# Fitting a minibinder to a PRELI/MSF1 protein

A surface that mixes oily side chains with polar and charged ones poses two problems at once. A binder has to cover the nonpolar patches while supplying partners for the polar groups it takes away from water. Our site is such a surface, spread over the helices, strands and loops of a PRELI/MSF1 domain-containing protein from Harpellales. All structures and binding outcomes here are computed, and none is measured.

The target, possibly one domain of the full protein: MVKFYGNTFSFNVDWNTVTFAYLNRYPNPYASHVQSADTIEHKFDPETKTLKIVRLYKKINSAPSWSSVFLKNNSAYIMEEISVCFETQTLETKQRNITHTRLLVVEDSLKITSEIDQINKEFVTSCNSEGRMFSKFGYGLGSRIEGFSLKRIKENFNKSRKGLTYAIEVLKEKRRLSGTAQL

The starting 65-residue minibinder: MKRRFRRRDIVFLLRNAAFFAAYSLGKNKEEFIEDYLDYFSDQFTPKQKKKLLKLIKKLIKILER

Computed backbone of the complex, before any changes:
């Protein structure tokens, strides 16, 4: 069974700043469940000016209390594949759990692009996120799994957006303090 | 919120900073390097930041070839 949602949001901040903040967003107060983050691949293609990054996350305390009947522990490993194209000013990423896949696979994607605000003729950064769920073993086990999975996807999206917002605000504040110190 | 960086994390941080500085629009490379080092200013000593700046400048020269 497949469930998904999508959402779009934007920042009045340049694409380079948003994408750099994305790559360096951990730790942040909205991601206390992320116990570790490891880069396992980091490659650049000079022809396409594209940076490819693969990260592995260990997340804890992310399972619901009722799922403890099915899961022996409360941790999961998540793999993220990131593509940063500097020529088109596009970051694309996909995250998916690689543990507990017999119960549920949750796939989150995010696309970060540079756009022009047609009203103000200024560059803004647009973010489009999608969440999808795939359940093979639990398929047809009832509305409880379906309802929880959708709620979970929405909660993860909100935490991710807040974490990115936090990282951007930290960068903006540090730039402001640096500019002041130079006077 | 302070996190200790492992050596491999520092390497990837340097590579990211260099790629963004080399391919950013509207700023010179030195200005970009300073912006990104300021982002991490509370995680590195001044001595460490000076060393990172030197390494980022080396990486940018490699990328421009």
């Amino acid at each position: 069974m497949v469930k998904f949602y999508g959402n779009t949001f934007s920042f009045n901040v340049d694409w380079n700043t948003v994408t750099f903040a994305y790559l360096n967003r951990y730790p942040n107060p909205y991601a206390s469940h992320v116990q570790s983050a490891d880069t396992i691949e980091h490659k650049f293609d000079p022809e396409t000016k594209t940076l490819k990054i693969v990260r592995l996350y260990k997340k804890i305390n992310s399972a619901p209390s009722w799922s403890s009947v099915f899961l022996k522990n409360n941790s999961a490993y998540i793999m993220e594949e990131i593509s940063v194209c500097f020529e088109t000013q596009t970051l694309e990423t996909k995250q998916r759990n690689i543990t507990h896949t017999r119960l549920l696979v949750v796939e989150d994607s995010l696309k970060i692009t540079s756009e022009i605000d047609q009203i103000n003729k200024e560059f803004v950064t647009s973010c489009n996120s999608e969440g999808r769920m795939f359940s093979k073993f639990g398929y047809g086990l009832g509305s409880r799994i379906e309802g929880f999975s959708l709620k979970r996807i929405k909660e993860n999206f909100n935490k991710s957006r807040k974490g990115l917002t936090y990282a951007i605000e930290v960068l903006k504040e540090k730039r402001r303090l640096s500019g002041t110190a130079q006077l | 919120m302070k996190r200790r960086f492992r050596r491999r994390d520092i390497v990837f941080l340097l590579r990211n900073a260099a790629f963004f500085a080399a391919y950013s629009l509207g700023k010179n490379k030195e200005e970009f390097i300073e912006d990104y080092l300021d982002y991490f200013s509370d995680q590195f000593t001044p001595k460490q930041k000076k060393k990172l700046l030197k390494l980022i400048k080396k990486l940018i020269k490699i990328l421009e070839r």

Each mutant is built from, and compared with, the best design so far, called the parent sequence. Mutated positions belong to the binder, and the residues they contact belong to the target.

## R3W/F20M/K27Y

Arg3, in the binder's opening loop, rests against Pro27. Phe20, in its first helix, packs against the target's Asn16, Thr19, Phe20, Leu23 and Phe86, while Lys27 has no lasting contact. Our model estimates that R3W/F20M/K27Y boosts binding, and this mutant becomes the parent sequence.

Trp3 spreads across Tyr26, Pro27, Val34 and Ala37, a patch suited to a broad ring. Met20 keeps the target's Thr19, Phe20 and Phe86, and Tyr27 packs on Asn16 and hydrogen-bonds to Arg175. The new aromatic contacts plausibly help, though their separate contributions are unknown.

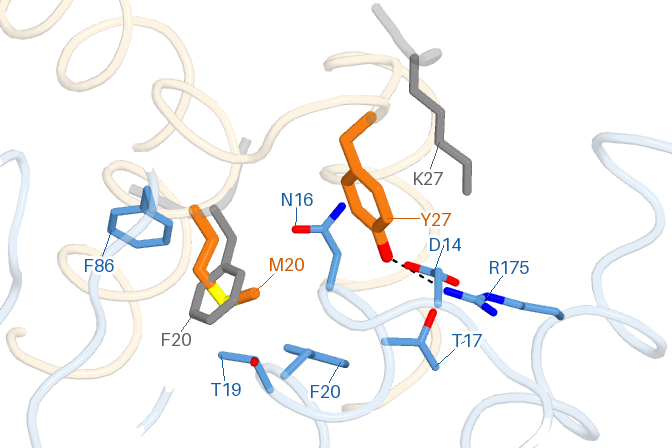
F20M and K27Y near the target's Asn16, Thr19, Phe20, Phe86 and Arg175, with old side chains gray, new ones orange and target residues blue. Here and below, any dashes link polar atoms that lie close in one sampled model; only those that persist from model to model count as bonds in the text.

## E34L/Y39N/F40I

These positions lie in the second helix. Glu34 has no regular partner, Tyr39 lies against the target's Phe20, Val170 and Leu171, and Phe40 touches Asn24. The prediction for E34L/Y39N/F40I on the target: probable impairment, and a large one.

The model cannot place this mutant reliably, so there are no new contacts to inspect. A small, polar asparagine would cover Tyr39's nonpolar patch poorly, but either accompanying mutation could also matter.

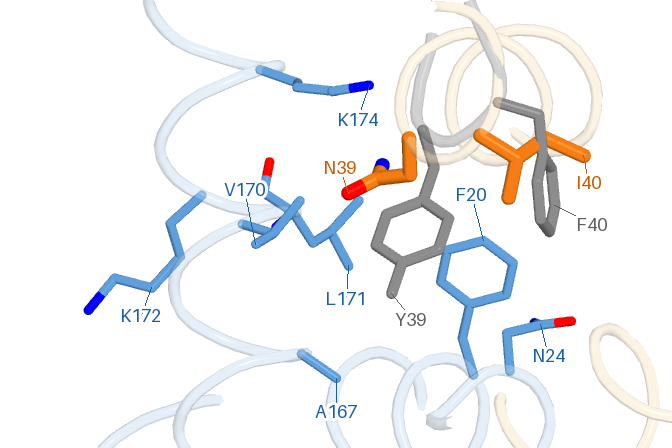
Y39N and F40I, overlaid on the parent's pose, near the target's Phe20, Asn24, Val170 and Leu171.

## M1L/R6G/D42L

Met1 has no stable contact. Arg6 forms a salt bridge with Asp38, and Asp42 forms one with Lys174. With M1L/R6G/D42L, the binder is predicted to hold the target far more loosely.

No trustworthy pose emerges. Neither glycine nor leucine can pair with a charge, so losing both salt bridges is a reasonable explanation.

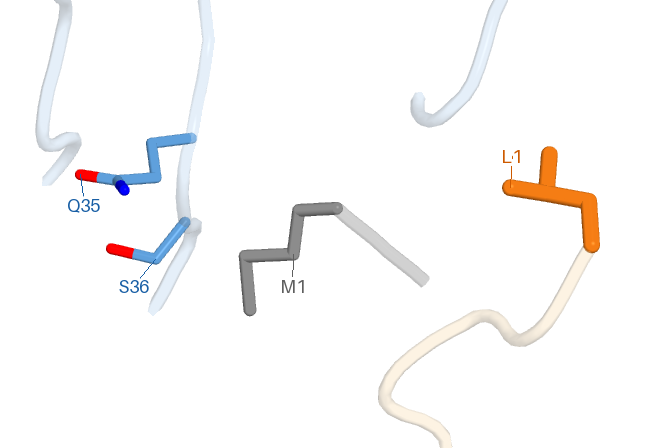
M1L, overlaid on the parent's pose, near the target's Gln35 and Ser36.

## M1Q/M20E/S41T

Met1 is still unengaged, and Ser41 only grazes Lys174. Met20 sits among the target's Thr19, Phe20 and Phe86. The M1Q/M20E/S41T mutant's modelled grip is much looser than before.

Its placement is again uncertain. Glu20 is the leading suspect, because burying a carboxylate between aromatic rings strips away its water without offering a countercharge.

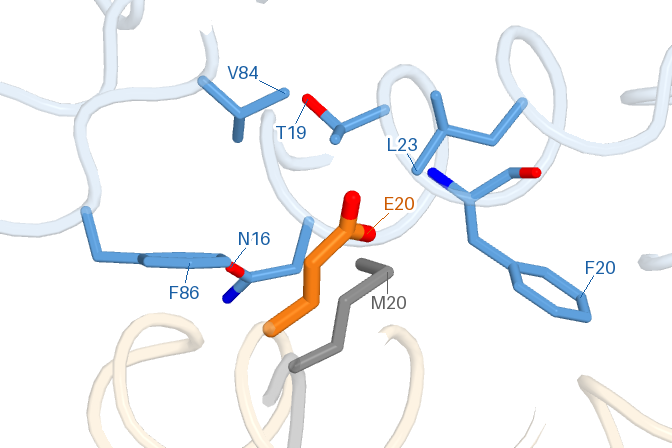
M20E, overlaid on the parent's pose, near the target's Thr19, Phe20, Leu23 and Phe86.

## W3I/S24T

Trp3 covers Tyr26, Pro27, Val34 and Ala37, and Ser24, in the loop after the first helix, hydrogen-bonds to the target's Asn16. Adding W3I/S24T should, by the model's estimate, make binding much weaker.

The model settles on no dependable arrangement. Isoleucine probably cannot span what tryptophan's flat ring does, and threonine's extra methyl may crowd the loop despite preserving the hydroxyl.

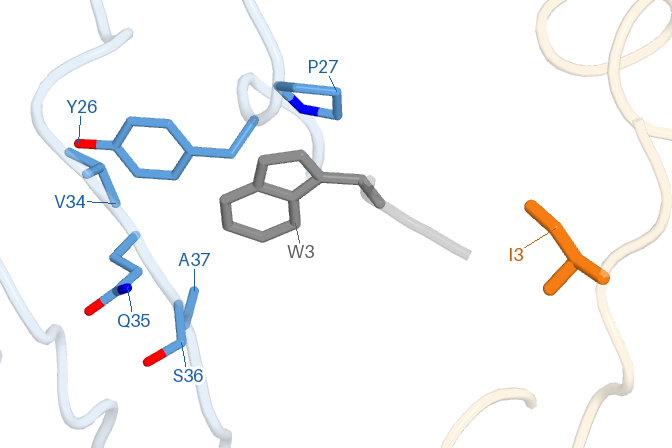
W3I, overlaid on the parent's pose, near the target's Tyr26, Pro27, Val34 and Ala37.

## R6N/Y39N

Arg6 pairs with Asp38, while Tyr39 covers the target's Phe20, Val170 and Leu171. Predicted affinity following R6N/Y39N, with the parent sequence as reference, decreases sharply.

There is no credible pose to examine. Asparagine supplies neither arginine's charge nor tyrosine's ring. Both positions also changed in earlier mutants that fared poorly, which suggests they matter without telling us which matters more.

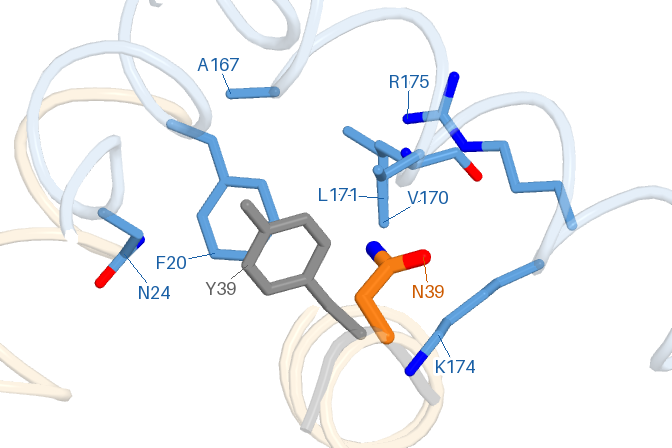
Y39N, overlaid on the parent's pose, near the target's Phe20, Val170 and Leu171.

## F12N/L14I/L25K

In the first helix, Phe12 packs against Thr39 and His42, and Leu14 has no persistent contact. Leu25 hydrogen-bonds through its backbone to the target's Asn16. Our model estimates that F12N/L14I/L25K strengthens binding, making this the new parent sequence.

Lys25 keeps that backbone bond, packs against Glu87 and hydrogen-bonds to its backbone. Asn12 touches only Thr39, and Ile14 stays off the interface. A lysine beside an acidic loop residue is an appealing explanation, although it is not tested alone.

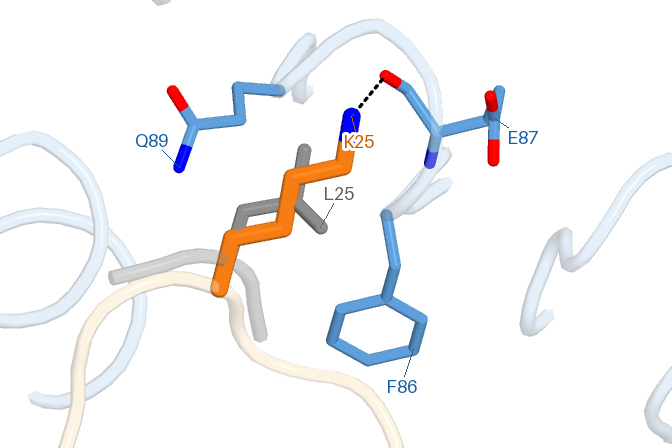
L25K near the target's Phe86, Glu87 and Gln89.

## W3V/N12L/S41W

Trp3 now contacts Tyr26, Pro27 and the stretch from Val34 to Ala37. Asn12 touches Thr39, and Ser41 hydrogen-bonds to Lys174. The forecast for W3V/N12L/S41W on the target: probable impairment, by a wide margin.

Val3 reaches only Pro27, and Trp41 loses the bond to Lys174 without finding another partner. Leu12 touches Thr39 and His42, as phenylalanine did. As with isoleucine, a smaller branched residue at position 3 probably leaves too much of the patch bare.

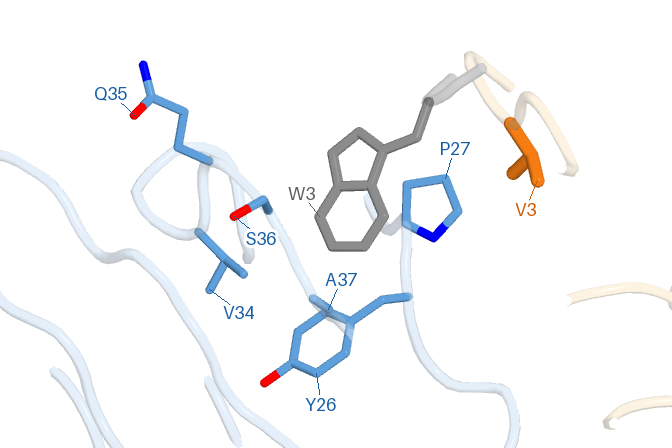
W3V near the target's Tyr26, Pro27 and Val34 through Ala37.

## R15H/N16D/Y36H

The binder's Arg15 and Asn16 both hydrogen-bond to His42, with Arg15 also reaching its backbone. Tyr36 packs on the target's Phe20 and hydrogen-bonds to Asn24. As for R15H/N16D/Y36H, the computed binding is far looser.

His15 still touches His42 but loses the hydrogen bonds, whereas Asp16 keeps its own. His36 stays on Phe20 but no longer bonds to Asn24. The shorter histidines may be unable to reach those partners, and Asp16 may carry a cost for burying charge.

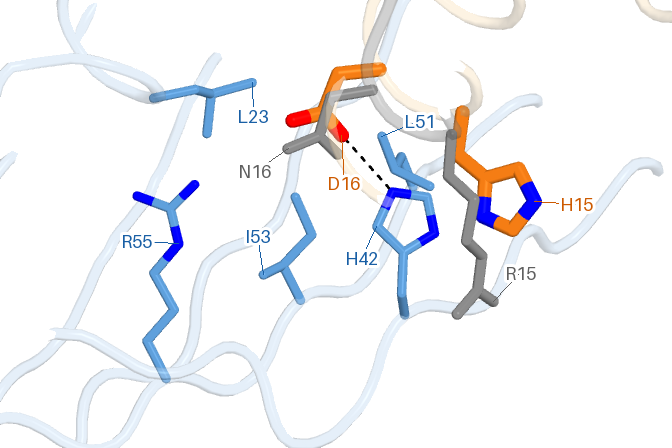
R15H and N16D near the target's Leu23, His42, Leu51, Ile53 and Arg55.

## F32V/F40Y

In the second helix, Phe32 leans on the target's Phe20, and Phe40 on Asn24. The F32V/F40Y mutant's predicted grip is much tighter than before, and it takes over as the parent sequence.

Tyr40 keeps the packing and adds a hydrogen bond to Asn24, whose amide suits a hydroxyl. Val32 has no steady contact, but the binder's Asp35 now packs against the target's Phe20 and Leu171, and its Met1 reaches Asn28. The smaller valine may let the helix settle closer, so either mutation could contribute.

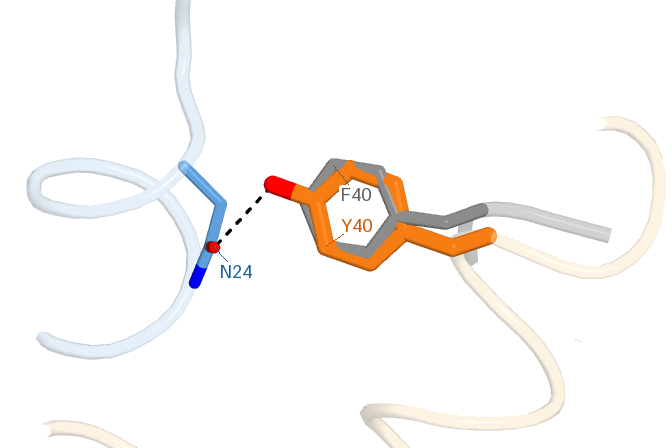
F40Y beside the target's Asn24.

## K25Y/Y39Q

Lys25 now forms a salt bridge with Glu87, and its backbone hydrogen-bonds to the target's Asn16 and Gln89. Tyr39 covers the target's Phe20, Asn24, Val170 and Leu171 and bonds to the Asn24 backbone. Adding K25Y/Y39Q is expected to make binding far weaker.

The model finds no convincing placement. Tyr25 gives up the charge, but uncharged leucine served there earlier. Suspicion therefore leans toward Gln39, another amide replacing the ring.

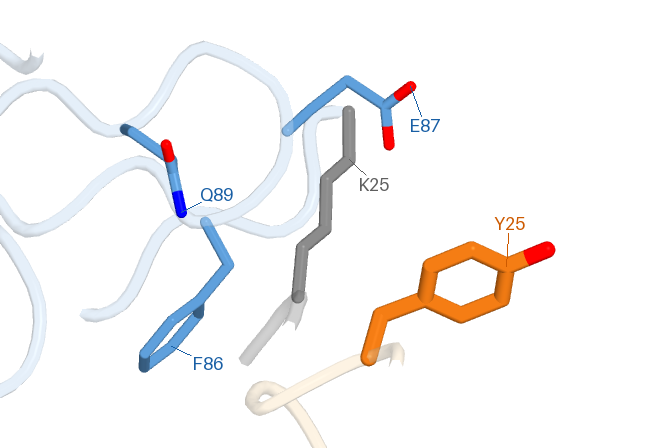
K25Y, overlaid on the parent's pose, near the target's Phe86, Glu87 and Gln89.

## R15F/F19V/Y23F

Along the first helix, Arg15 bonds to His42, Phe19 packs on His42, Phe44 and Leu51, and Tyr23 packs on Phe44, Lys49 and Phe86. Following R15F/F19V/Y23F, predicted affinity is about maintained, and the parent sequence stays.

Phe15 trades hydrogen bonds for packing against His42, Lys43 and Leu51. Val19 touches Phe44, Leu51 and Phe86, while Phe23 keeps tyrosine's partners. New nonpolar contact may offset the lost polar bonds.

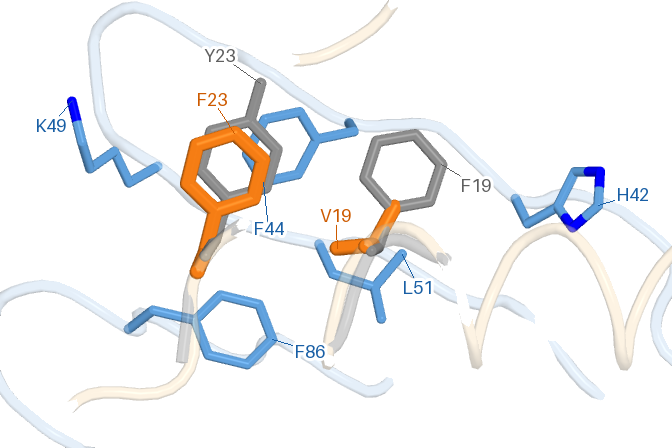
F19V and Y23F near the target's His42, Phe44, Lys49, Leu51 and Phe86.

## M1F/E34S

Met1 now lies along Pro27, Asn28 and Pro29, while Glu34 just brushes Ser178. Our model estimates that M1F/E34S leaves binding essentially unchanged, so neither mutation is carried forward.

Phe1 touches the same loop residues, and Ser34 has no lasting partner. The prolines seem to accept either nonpolar side chain, and Glu34 apparently contributes little.

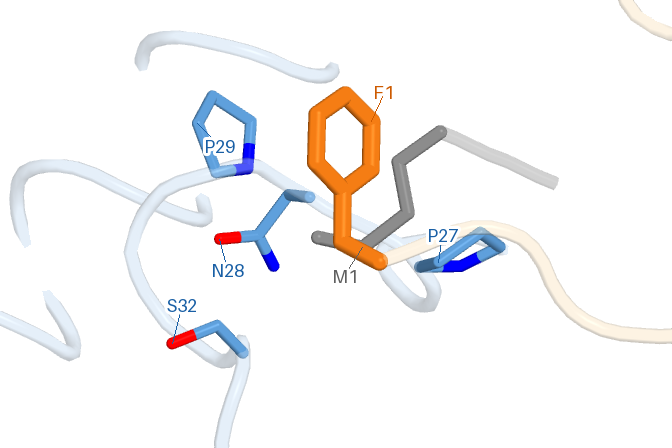
M1F, with the parent overlaid on the mutant's pose, near the target's Pro27, Asn28 and Pro29.

## Y36H/D42S

Tyr36 packs against the target's Phe20 and Asn24 and hydrogen-bonds to the latter. Asp42 pairs with Lys174. The computed verdict on Y36H/D42S: probable impairment.

His36 again retains Phe20 but loses Asn24, and Ser42 makes no stable contact. Giving up both polar links from the second helix plausibly explains the decline.

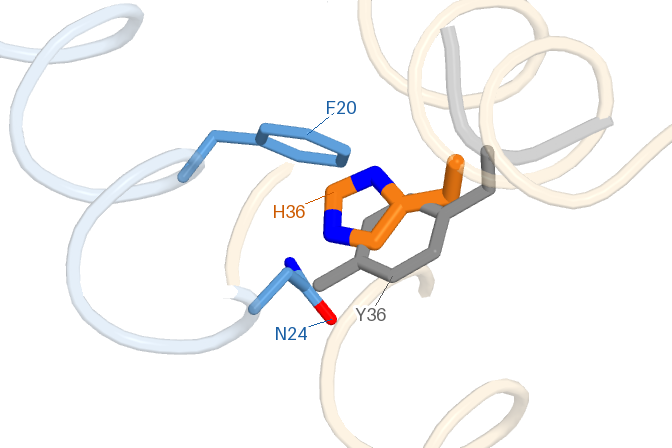
Y36H near the target's Phe20 and Asn24.

## R15F/Y23F/I62K

Arg15 bonds to His42, and Tyr23 contacts Phe44, Lys49 and Phe86. Ile62, in the third helix, has no regular target contact. With R15F/Y23F/I62K, the binder is predicted to hold the target more loosely.

Phe15 now touches only His42, Phe23 loses Lys49, and Lys62 finds no partner. R15F and Y23F were tolerated alongside F19V, so Phe15 may need the room that valine leaves. Alternatively, Lys62 may disturb the binder's own fold, which these contacts cannot reveal.

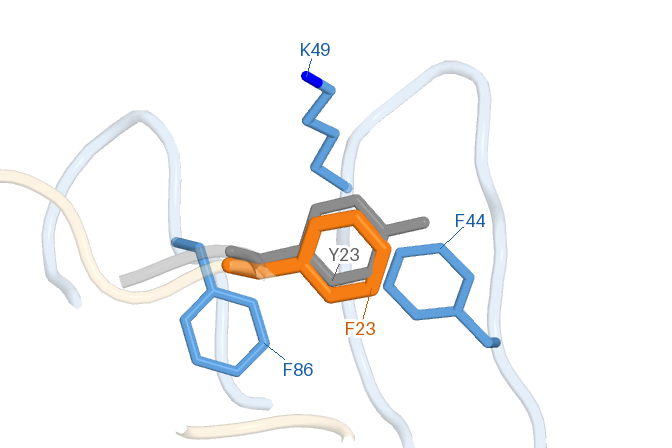
Y23F near the target's Phe44, Lys49 and Phe86.

## The final design

The best design carries R3W/F12N/L14I/F20M/L25K/K27Y/F32V/F40Y. It is predicted to bind far better than the starting minibinder, and its interface is modelled with confidence.

Its sequence: MKWRFRRRDIVNLIRNAAFMAAYSKGYNKEEVIEDYLDYYSDQFTPKQKKKLLKLIKKLIKILER

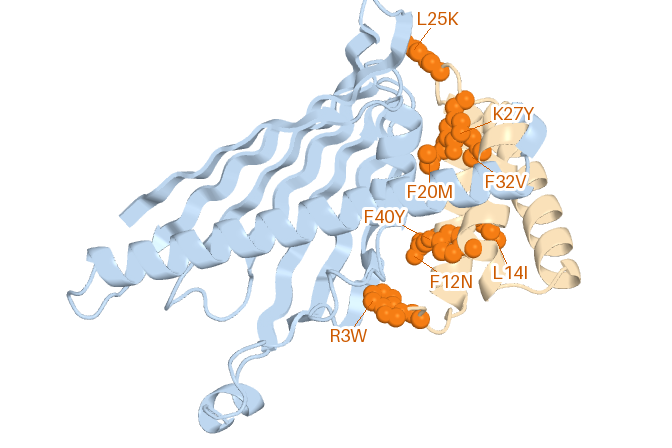
The final complex, with the target pale blue, the binder pale orange and side chains that differ from the start as orange spheres.

## What this target wants

The predictions favor broad nonpolar contacts bordered by matched polar groups, though mutations always came in combination and each assignment is an inference. Binder position 3 suits a large ring, tryptophan, over the target's Tyr26, Pro27 and Val34. Position 20 suits methionine or phenylalanine against the target's Phe20 and Phe86, with nonpolar side chains at 19 and 23 covering Phe44. Tyr39 covers the target's Val170 and Leu171, while Tyr36 and Tyr40 offer both rings and hydrogen bonds to its Asn24.

Among the polar contacts, the model favors keeping the binder's Arg6, Lys25 and Asp42 opposite the target's Asp38, Glu87 and Lys174. The binder's Arg15 and Asn16 suit the target's His42, although phenylalanine at 15 is tolerated in one combination. Positions 1 and 34 appear more forgiving.

The predictions argue against small branched residues at binder position 3, a negative charge at 20, histidine at 36, amides at 39, and removing a salt bridge with nothing to replace it.